The target is an N-acetylmuramoyl-L-alanine amidase from the Bacillus cereus group, or possibly one domain of it. Enzymes of this class cleave bacterial cell wall peptidoglycan.

Target sequence: MQRLNTPKGLGIATSKYPEGSGINLYSGPGKDAWFTGNVINTKMPYLIIDAAWYGGNEKMLCLGWEAWAKEEHFEVEWFHAYSKYPAGYGINTYDGPNGKYKGNVDGSYPYGIFARKDGYIDIGQNTWVKEEHFNVR

Starting 75-residue minibinder: MTLDEAEAYADVLVRRALRERYSDDVPIEYTARRVGDRIVVTGVVDAGDVRERVTVEFPDARLGQYRLSETRSRR

Predicted starting complex, target first:
Amino acid sequence: MQRLNTPKGLGIATSKYPEGSGINLYSGPGKDAWFTGNVINTKMPYLIIDAAWYGGNEKMLCLGWEAWAKEEHFEVEWFHAYSKYPAGYGINTYDGPNGKYKGNVDGSYPYGIFARKDGYIDIGQNTWVKEEHFNVR
Amino acid sequence: MTLDEAEAYADVLVRRALRERYSDDVPIEYTARRVGDRIVVTGVVDAGDVRERVTVEFPDARLGQYRLSETRSRR
């Protein structure tokens, strides 16, 4: 049974670069973020704990506390939400965590994950589903 | 990260590692412990004659960097 407010994990990031090549880590995803002085310089994998779109098409990955980096530097394996129910069984969608009913999806294929919050998963375009109905992998 | 967060993160990684052998609803018993700046989470699946153990180490609990290892043993 997954807990309400389960901590987030969105995927796995591995540096595109050889061992020793650094990728800058920033305090956050926005324009007010600052270079922390830390870099990723290994090919060990990182769990992506959050993600944000900033500066138009640029996507930033949260790889730890105050440890944000540009997605372009990583090979990324995003997790997907798999319905616990047979294909065709409708699962309610909402416009936010604990939000207004928006419609449904039928679980016929795995969904991408854009955010996880308060027991809900954003499967794209601010379309949220209850995490309890899905297996994330 | 807290121990609860680490266990939740590890659960995703462990189930992903086991996805070709076990269903997503298989029970997994977790033990999470902090050793200095690191957290080690061990998940155990007891499949009758076989015990699967998957360990996820976060060498720096402020980061999602991890190492995963698997061990199988007969009971």
């Amino acid at each position: 049974m997954q807990r309400l407010n389960t901590p987030k994990g969105l995927g796995i990031a591995t540096s595109k670069y050889p061992e020793g090549s650094g990728i800058n880590l920033y305090s956050g995803p926005g324009k007010d973020a600052w270079f922390t002085g830390n870099v990723i310089n290994t090919k060990m994998p990182y769990l992506i704990i959050d993600a944000a779109w900033y500066g138009g098409n640029e996507k930033m990955l949260c790889l730890g506390w105050e440890a944000w980096a540009k997605e372009e530097h990583f090979e990324v394996e995003w997790f997907h939400a798999y319905s616990k129910y047979p294909a065709g069984y409708g699962i309610n969608t909402y416009d936010g965590p604990n939000g207004k009913y928006k419609g449904n999806v039928d679980g016929s294929y795995p969904y991408g994950i854009f955010a996880r919050k308060d027991g809900y998963i954003d499967i794209g375009q601010n379309t949220w589903v209850k995490e309890e109905h899905f297996n994330v992998r | 990260m807290t121990l609860d967060e680490a266990e939740a993160y590890a659960d995703v990684l462990v189930r992903r590692a086991l996805r070709e052998r076990y269903s997503d609803d298989v029970p997994i018993e977790y033990t999470a412990r902090r050793v200095g700046d690191r957290i080690v989470v061990t998940g155990v699946v007891d499949a009758g004659d076989v015990r699967e153990r998957v360990t996820v180490e976060f060498p720096d609990a402020r980061l999602g960097q991890y190492r995963l290892s698997e061990t199988r043993s007969r009971r």

The site spans strands and loops. The binder's first helix lies against target Pro7, Ile12, Leu47, Ile49 and Phe79 and reaches the charged Glu77 and Arg137. A binder loop, residues 62 to 66, forms backbone hydrogen bonds with target Pro45, Leu47, Leu63 and Trp65. Every structure, gain, loss and tie described here is a computational estimate, not a measurement. Edits refer to the binder, and the starting design serves as the first lead.

## Design 1

Adding p.Leu13Lys and p.Arg19Phe to the binder should make binding weaker. In the current lead, helix residue Leu13 rests on target Ile12, while Arg19 only grazes target Arg137. The variant has no reliable pose. Putting a charge against a nonpolar patch is a plausible cost, though the two edits are not separated.

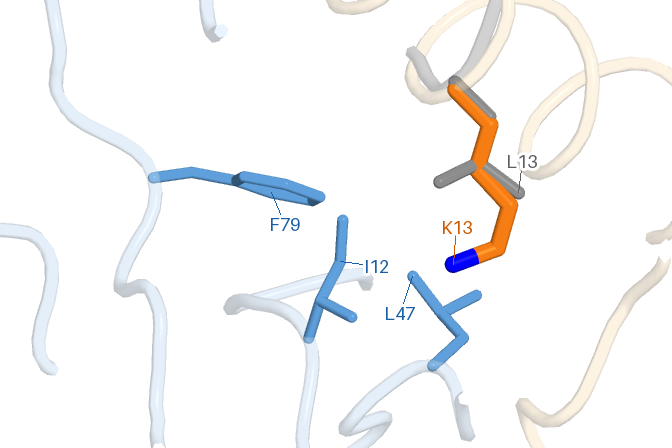
p.Leu13Lys laid onto the lead's pose near target Ile12, Leu47 and Phe79, with the old side chain gray, the new one orange and target residues blue. Dashes in these pictures mark polar contacts in a single prediction; some don't hold up in repeat predictions, and the text doesn't count them.

## Design 2

For the p.Leu13Ile, p.Arg16Phe, p.Asp24Tyr and p.Leu63Val variant, the predicted strength of binding persists, and the current lead stays. Binder Ile13 meets target Leu47 instead of Ile12, and Val63 keeps target Tyr46 while adding Gly64. Phe16 and Tyr24 retain their neighbors but give up salt bridges to target Glu77 and Arg137, respectively. Binder Gln65 loses its hydrogen bond to target Thr42, while Tyr24 gains one to the backbone of target Val136. The new contacts may offset the lost ones.

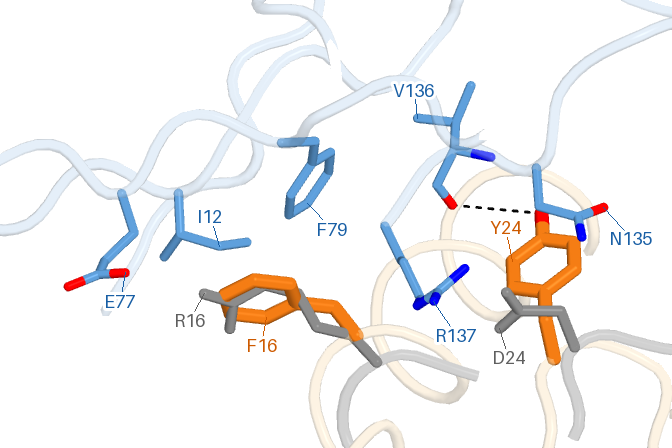
p.Arg16Phe and p.Asp24Tyr beside target Ile12, Glu77, Phe79, Asn135, Val136 and Arg137.

## Design 3

In the p.Val12Arg and p.Gln65Met variant, the modelled interaction with the target is roughly preserved, and the lead is unchanged. Helix residue Val12 ordinarily touches target Phe79, and loop residue Gln65 hydrogen-bonds to target Thr42 and Tyr46. Methionine cannot reproduce those bonds, but the placement is too uncertain for contacts to explain the tie.

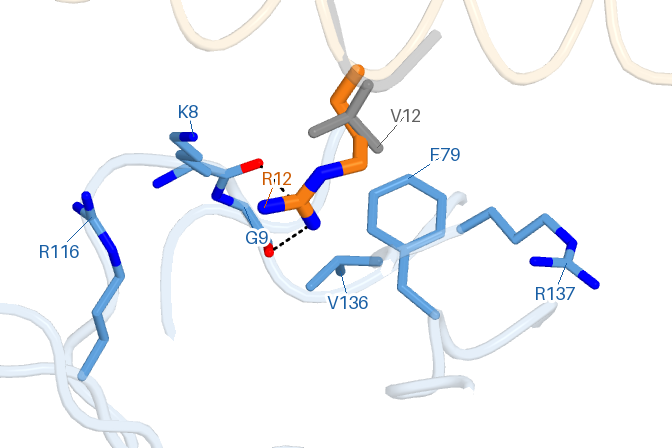
p.Val12Arg near target Lys8, Phe79, Val136 and Arg137.

## Design 4

Introducing p.Asp4Ala and p.Tyr9Thr into the binder lowers its predicted affinity for the target. Asp4 has no steady contact, whereas Tyr9, on the same helix, covers target Pro7, Lys8, Leu47 and Ile49. No dependable pose emerges, but threonine is probably too small to replace that ring.

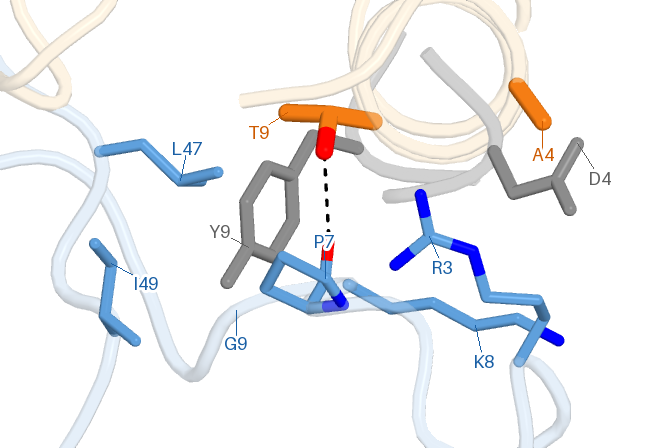
p.Tyr9Thr and p.Asp4Ala with target Pro7, Lys8, Leu47 and Ile49.

## Design 5

In the p.Glu5Met and p.Tyr66Val variant, the binder's computed hold on the target is weaker. Glu5 makes no lasting contact in the current lead. Loop residue Tyr66 sits against target Ile12, Pro45 and Tyr46, with a backbone hydrogen bond to Pro45. Valine may leave that space underfilled, although the model cannot place this variant with confidence.

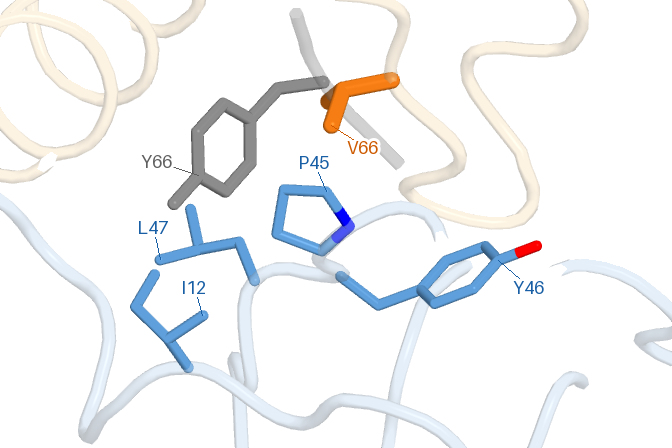
p.Tyr66Val beside target Ile12, Pro45, Tyr46 and Leu47.

## Design 6

Adding p.Glu5Lys and p.Gln65Leu should make binding weaker, and the pose is again unresolved. The first edit reverses a charge with no steady partner. The second removes the amide that bonds to target Thr42 and Tyr46. Since design 3 also removes that amide and ties, its loss alone is an incomplete explanation.

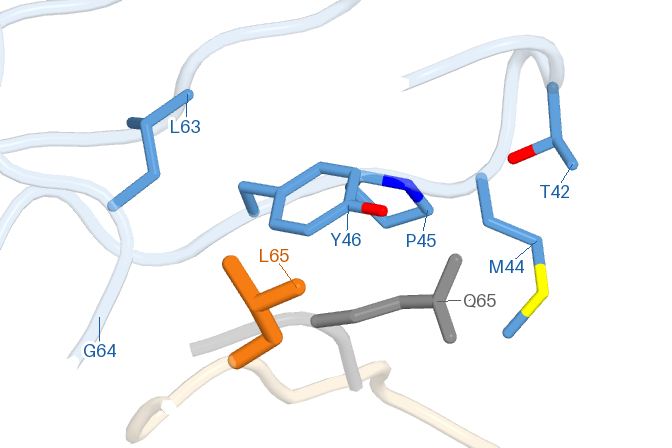
p.Gln65Leu overlaid on the lead's pose near target Thr42, Met44 and Tyr46.

## Design 7

For the p.Ala8Val, p.Val12Tyr, p.Asp24Tyr and p.Tyr66Val variant, the expected strength of binding shrinks. The first two edits enlarge helix residues facing target Thr6 and Phe79. The others remove a salt bridge to target Arg137 and the ring beside target Pro45. With no trustworthy pose, the cause stays open, though Val66 also appears in the losing design 5.

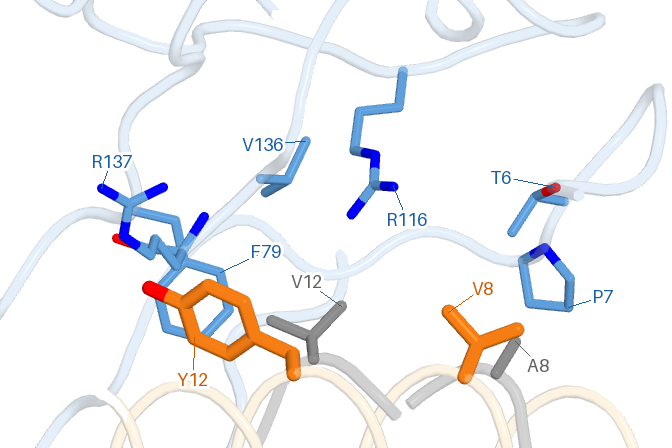
p.Val12Tyr and p.Ala8Val overlaid on the lead's pose near target Thr6, Pro7 and Phe79.

## Design 8

In the p.Ala8Ser and p.Arg19Phe variant, the predicted interaction is strengthened, making this the current lead. Binder Ser8 keeps the contact with target Thr6. Phe19 lies against target Arg137, which Arg19 barely reached, while binder Arg16 loses its packing against target Glu77. Replacing a like charge with an aromatic ring may suit Arg137, though Ser8 could contribute too. The result also points toward Lys13 as the liability in design 1.

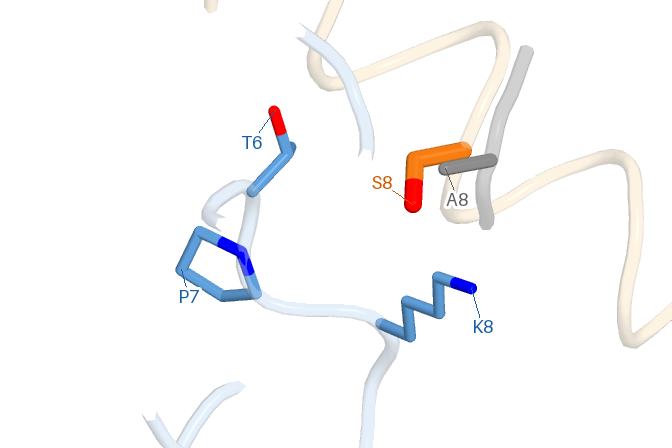
p.Ala8Ser beside target Thr6, Pro7 and Lys8.

## Design 9

Introducing p.Glu5Arg, p.Leu13Glu, p.Phe19Arg and p.Tyr66Phe sharply lowers the predicted affinity and leaves no credible pose. Binder position 5 only brushes target Thr6. The other edits put a charge by target Ile12, take the ring off target Arg137 and remove the hydroxyl from the residue against target Pro45 and Tyr46. Glu13 is a likely burden, but any of the four could contribute.

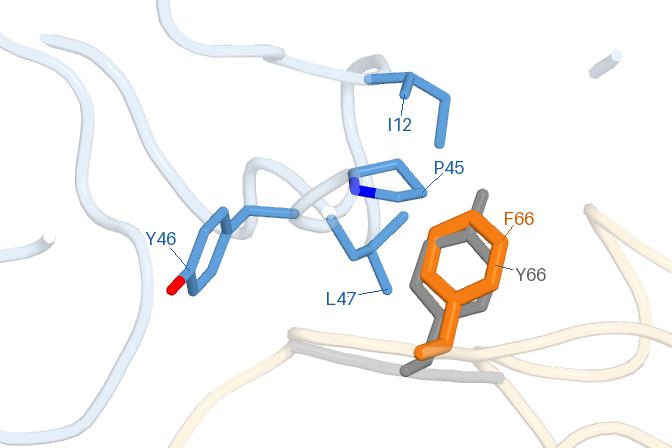
p.Tyr66Phe near target Ile12, Pro45, Tyr46 and Leu47.

## Design 10

In the p.Val12Pro variant, the binder's modelled hold is stronger, and this single edit joins the current lead. Like valine, Pro12 touches target Lys8 and Phe79. The gains lie nearby: binder Leu13 now reaches target Phe79, and binder Arg15 meets target Arg137. Proline usually disturbs a helix, and here it may adjust the backbone so that its neighbors sit closer.

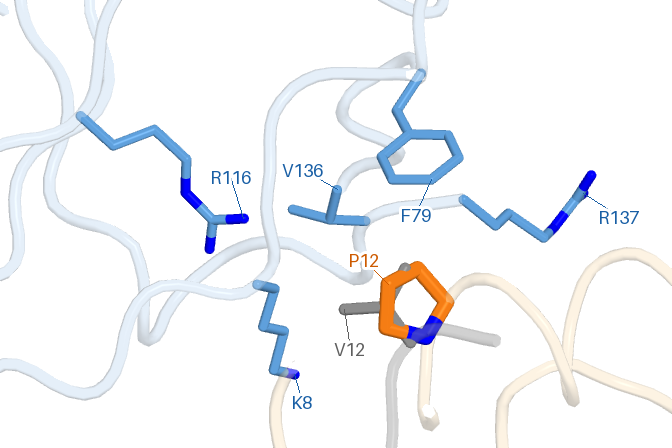
p.Val12Pro among target Lys8, Phe79, Val136 and Arg137.

## Design 11

Adding p.Leu13Phe and p.Pro59Ala should make binding much weaker. In the current lead, Leu13 fits against target Ile12 and Phe79, and loop residue Pro59 skims target Met44. The variant's position is uncertain. Phenylalanine may crowd a space that accommodates leucine or isoleucine, or losing proline may loosen the loop.

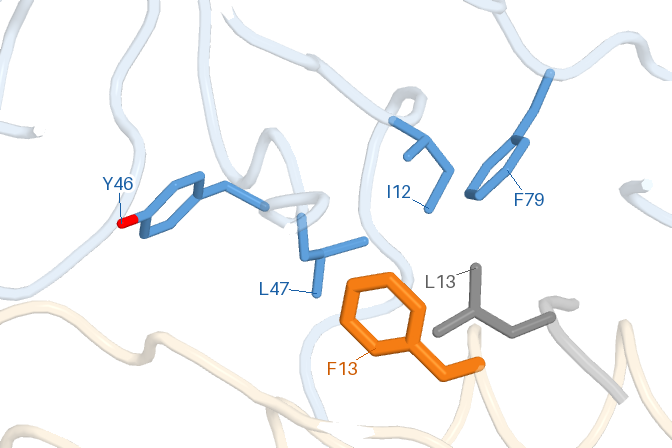
p.Leu13Phe near target Ile12, Tyr46, Leu47 and Phe79.

## Design 12

For the p.Tyr9Phe and p.Gln65Gly variant, the computed strength of binding grows, and both edits carry forward. Binder Phe9 keeps target Pro7, Lys8, Leu47 and Ile49, exchanging Gly9 for Leu4. Gly65 gives up the hydrogen bonds to target Thr42 and Tyr46, while binder Pro59 settles onto target Met44. A less polar ring may suit the hydrophobic patch, and glycine may let the loop reseat, but their contributions cannot be separated.

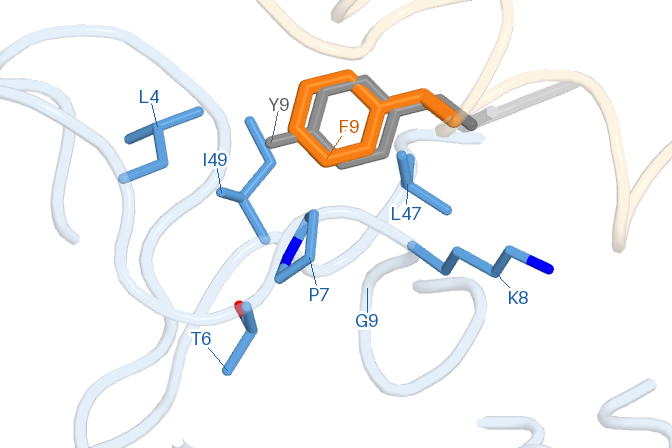
p.Tyr9Phe against target Leu4, Pro7, Lys8, Leu47 and Ile49.

## Design 13

In the p.Arg16Ser and p.Gly64Glu variant, the predicted interaction is greatly weakened, with no settled pose. In the current lead, Arg16 spans target Ile12, Phe79 and Arg137 and forms a salt bridge with Glu77. Serine lacks the reach that phenylalanine retains in design 2. Binder Gly64 makes backbone hydrogen bonds with target Leu47 and Leu63, a greasy setting that probably disfavors glutamate.

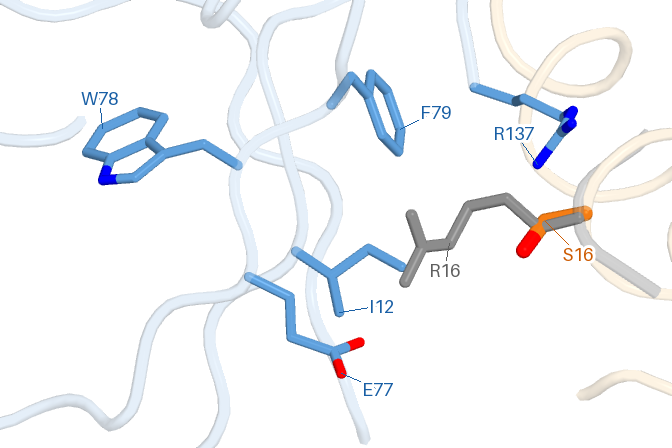
p.Arg16Ser overlaid on the lead's pose near target Ile12, Glu77, Phe79 and Arg137.

## Design 14

Introducing p.Ser23Gly, p.Val45Ala, p.Arg53Glu and p.Gly64Leu raises the predicted affinity, giving a new current lead. The first three positions, one in a loop and two in strands, have no steady target contact before or after. Binder Leu64 keeps both backbone hydrogen bonds and adds packing against target Leu47, Ile49, Leu63, Gly64 and Trp65.

Elsewhere, binder Pro12, Arg16 and Leu63 gain contacts with target Val136, Glu77 and Leu25, respectively, while binder Phe9 leaves target Lys8. Filling the hydrophobic space at binder position 64 is the likeliest explanation, although that edit is not tested alone.

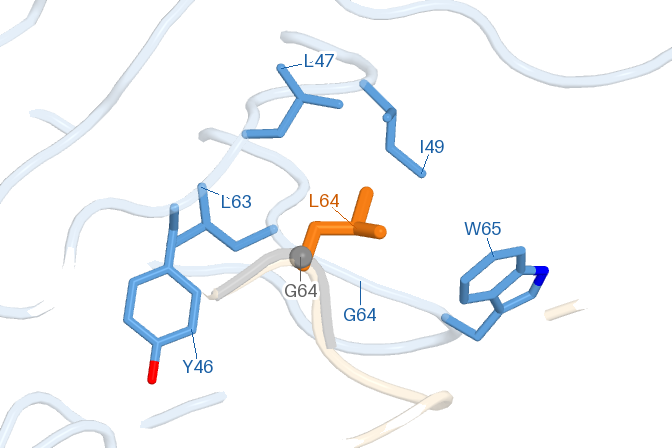
p.Gly64Leu among target Leu47, Ile49, Leu63, Gly64 and Trp65.

## Design 15

In the p.Glu20Asp and p.Ala61Val variant, the binder's expected hold is essentially unchanged, so neither edit is kept. Helix position 20 stays clear of the target, and loop position 61 only grazes target Trp65 with either side chain. Binder Arg16 loses its packing against target Glu77 at no evident cost.

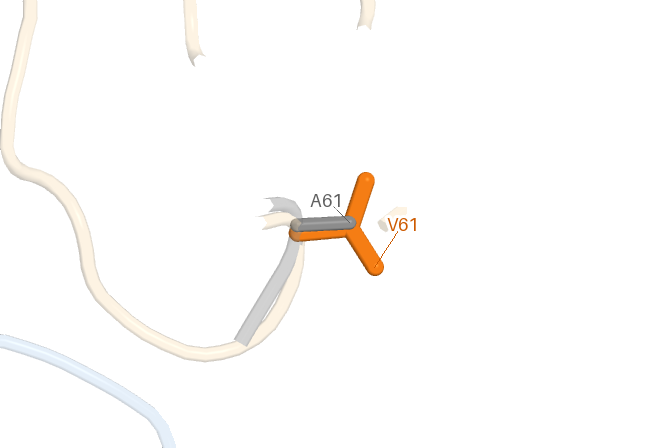
p.Ala61Val, with no target residue close enough to draw.

## Design 16

Adding p.Glu52Asp and p.Ala61Val should leave binding about the same, and the current lead stands. Strand position 52 has no steady contact with either acid, and Val61 again barely reaches target Trp65. Both seem too peripheral for such modest changes to matter.

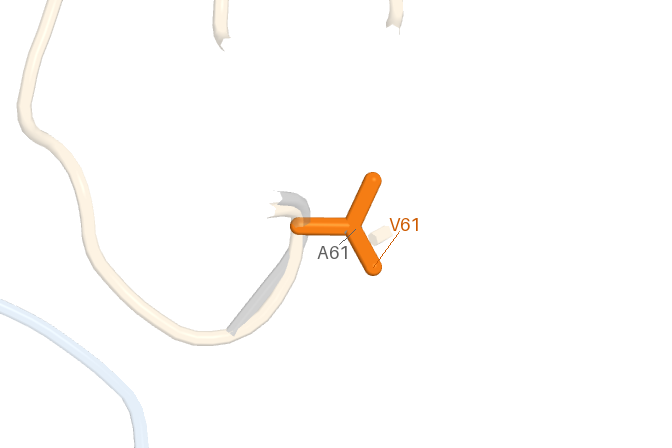
p.Ala61Val, shown without target residues because none is near enough.

## The final design

Design 14 is the best overall, with a confidently modelled interface and far stronger predicted binding than the start. It carries p.Ala8Ser, p.Tyr9Phe, p.Val12Pro, p.Arg19Phe, p.Ser23Gly, p.Val45Ala, p.Arg53Glu, p.Gly64Leu and p.Gln65Gly.

Final sequence: MTLDEAESFADPLVRRALFERYGDDVPIEYTARRVGDRIVVTGVADAGDVREEVTVEFPDARLLGYRLSETRSRR

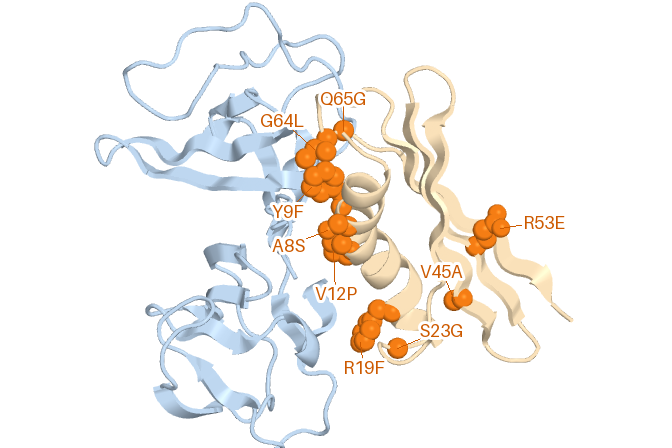
The final complex, with the target pale blue, the binder pale orange and side chains that differ from the start as orange spheres.

## What this target wants

The predictions favor hydrophobic cover over target Leu47, Ile49 and Trp65, supplied by an aromatic ring at binder position 9 and leucine at 64. Around target Ile12 and Phe79, they favor proline at binder position 12, a medium aliphatic residue at 13 and a long or bulky one at 16, where arginine also pairs with target Glu77. Binder Phe19 and Asp24 engage target Arg137. In the binder loop, the favored arrangement keeps the backbone hydrogen bonds from positions 62, 64 and 66, with glycine at 65 and tyrosine at 66.

The changes to avoid are charges at binder positions 13 and 64, a ring at 13, and small side chains at 9, 16 and 66. These cautions come from designs with several edits, and only Pro12 has a predicted benefit shown in isolation.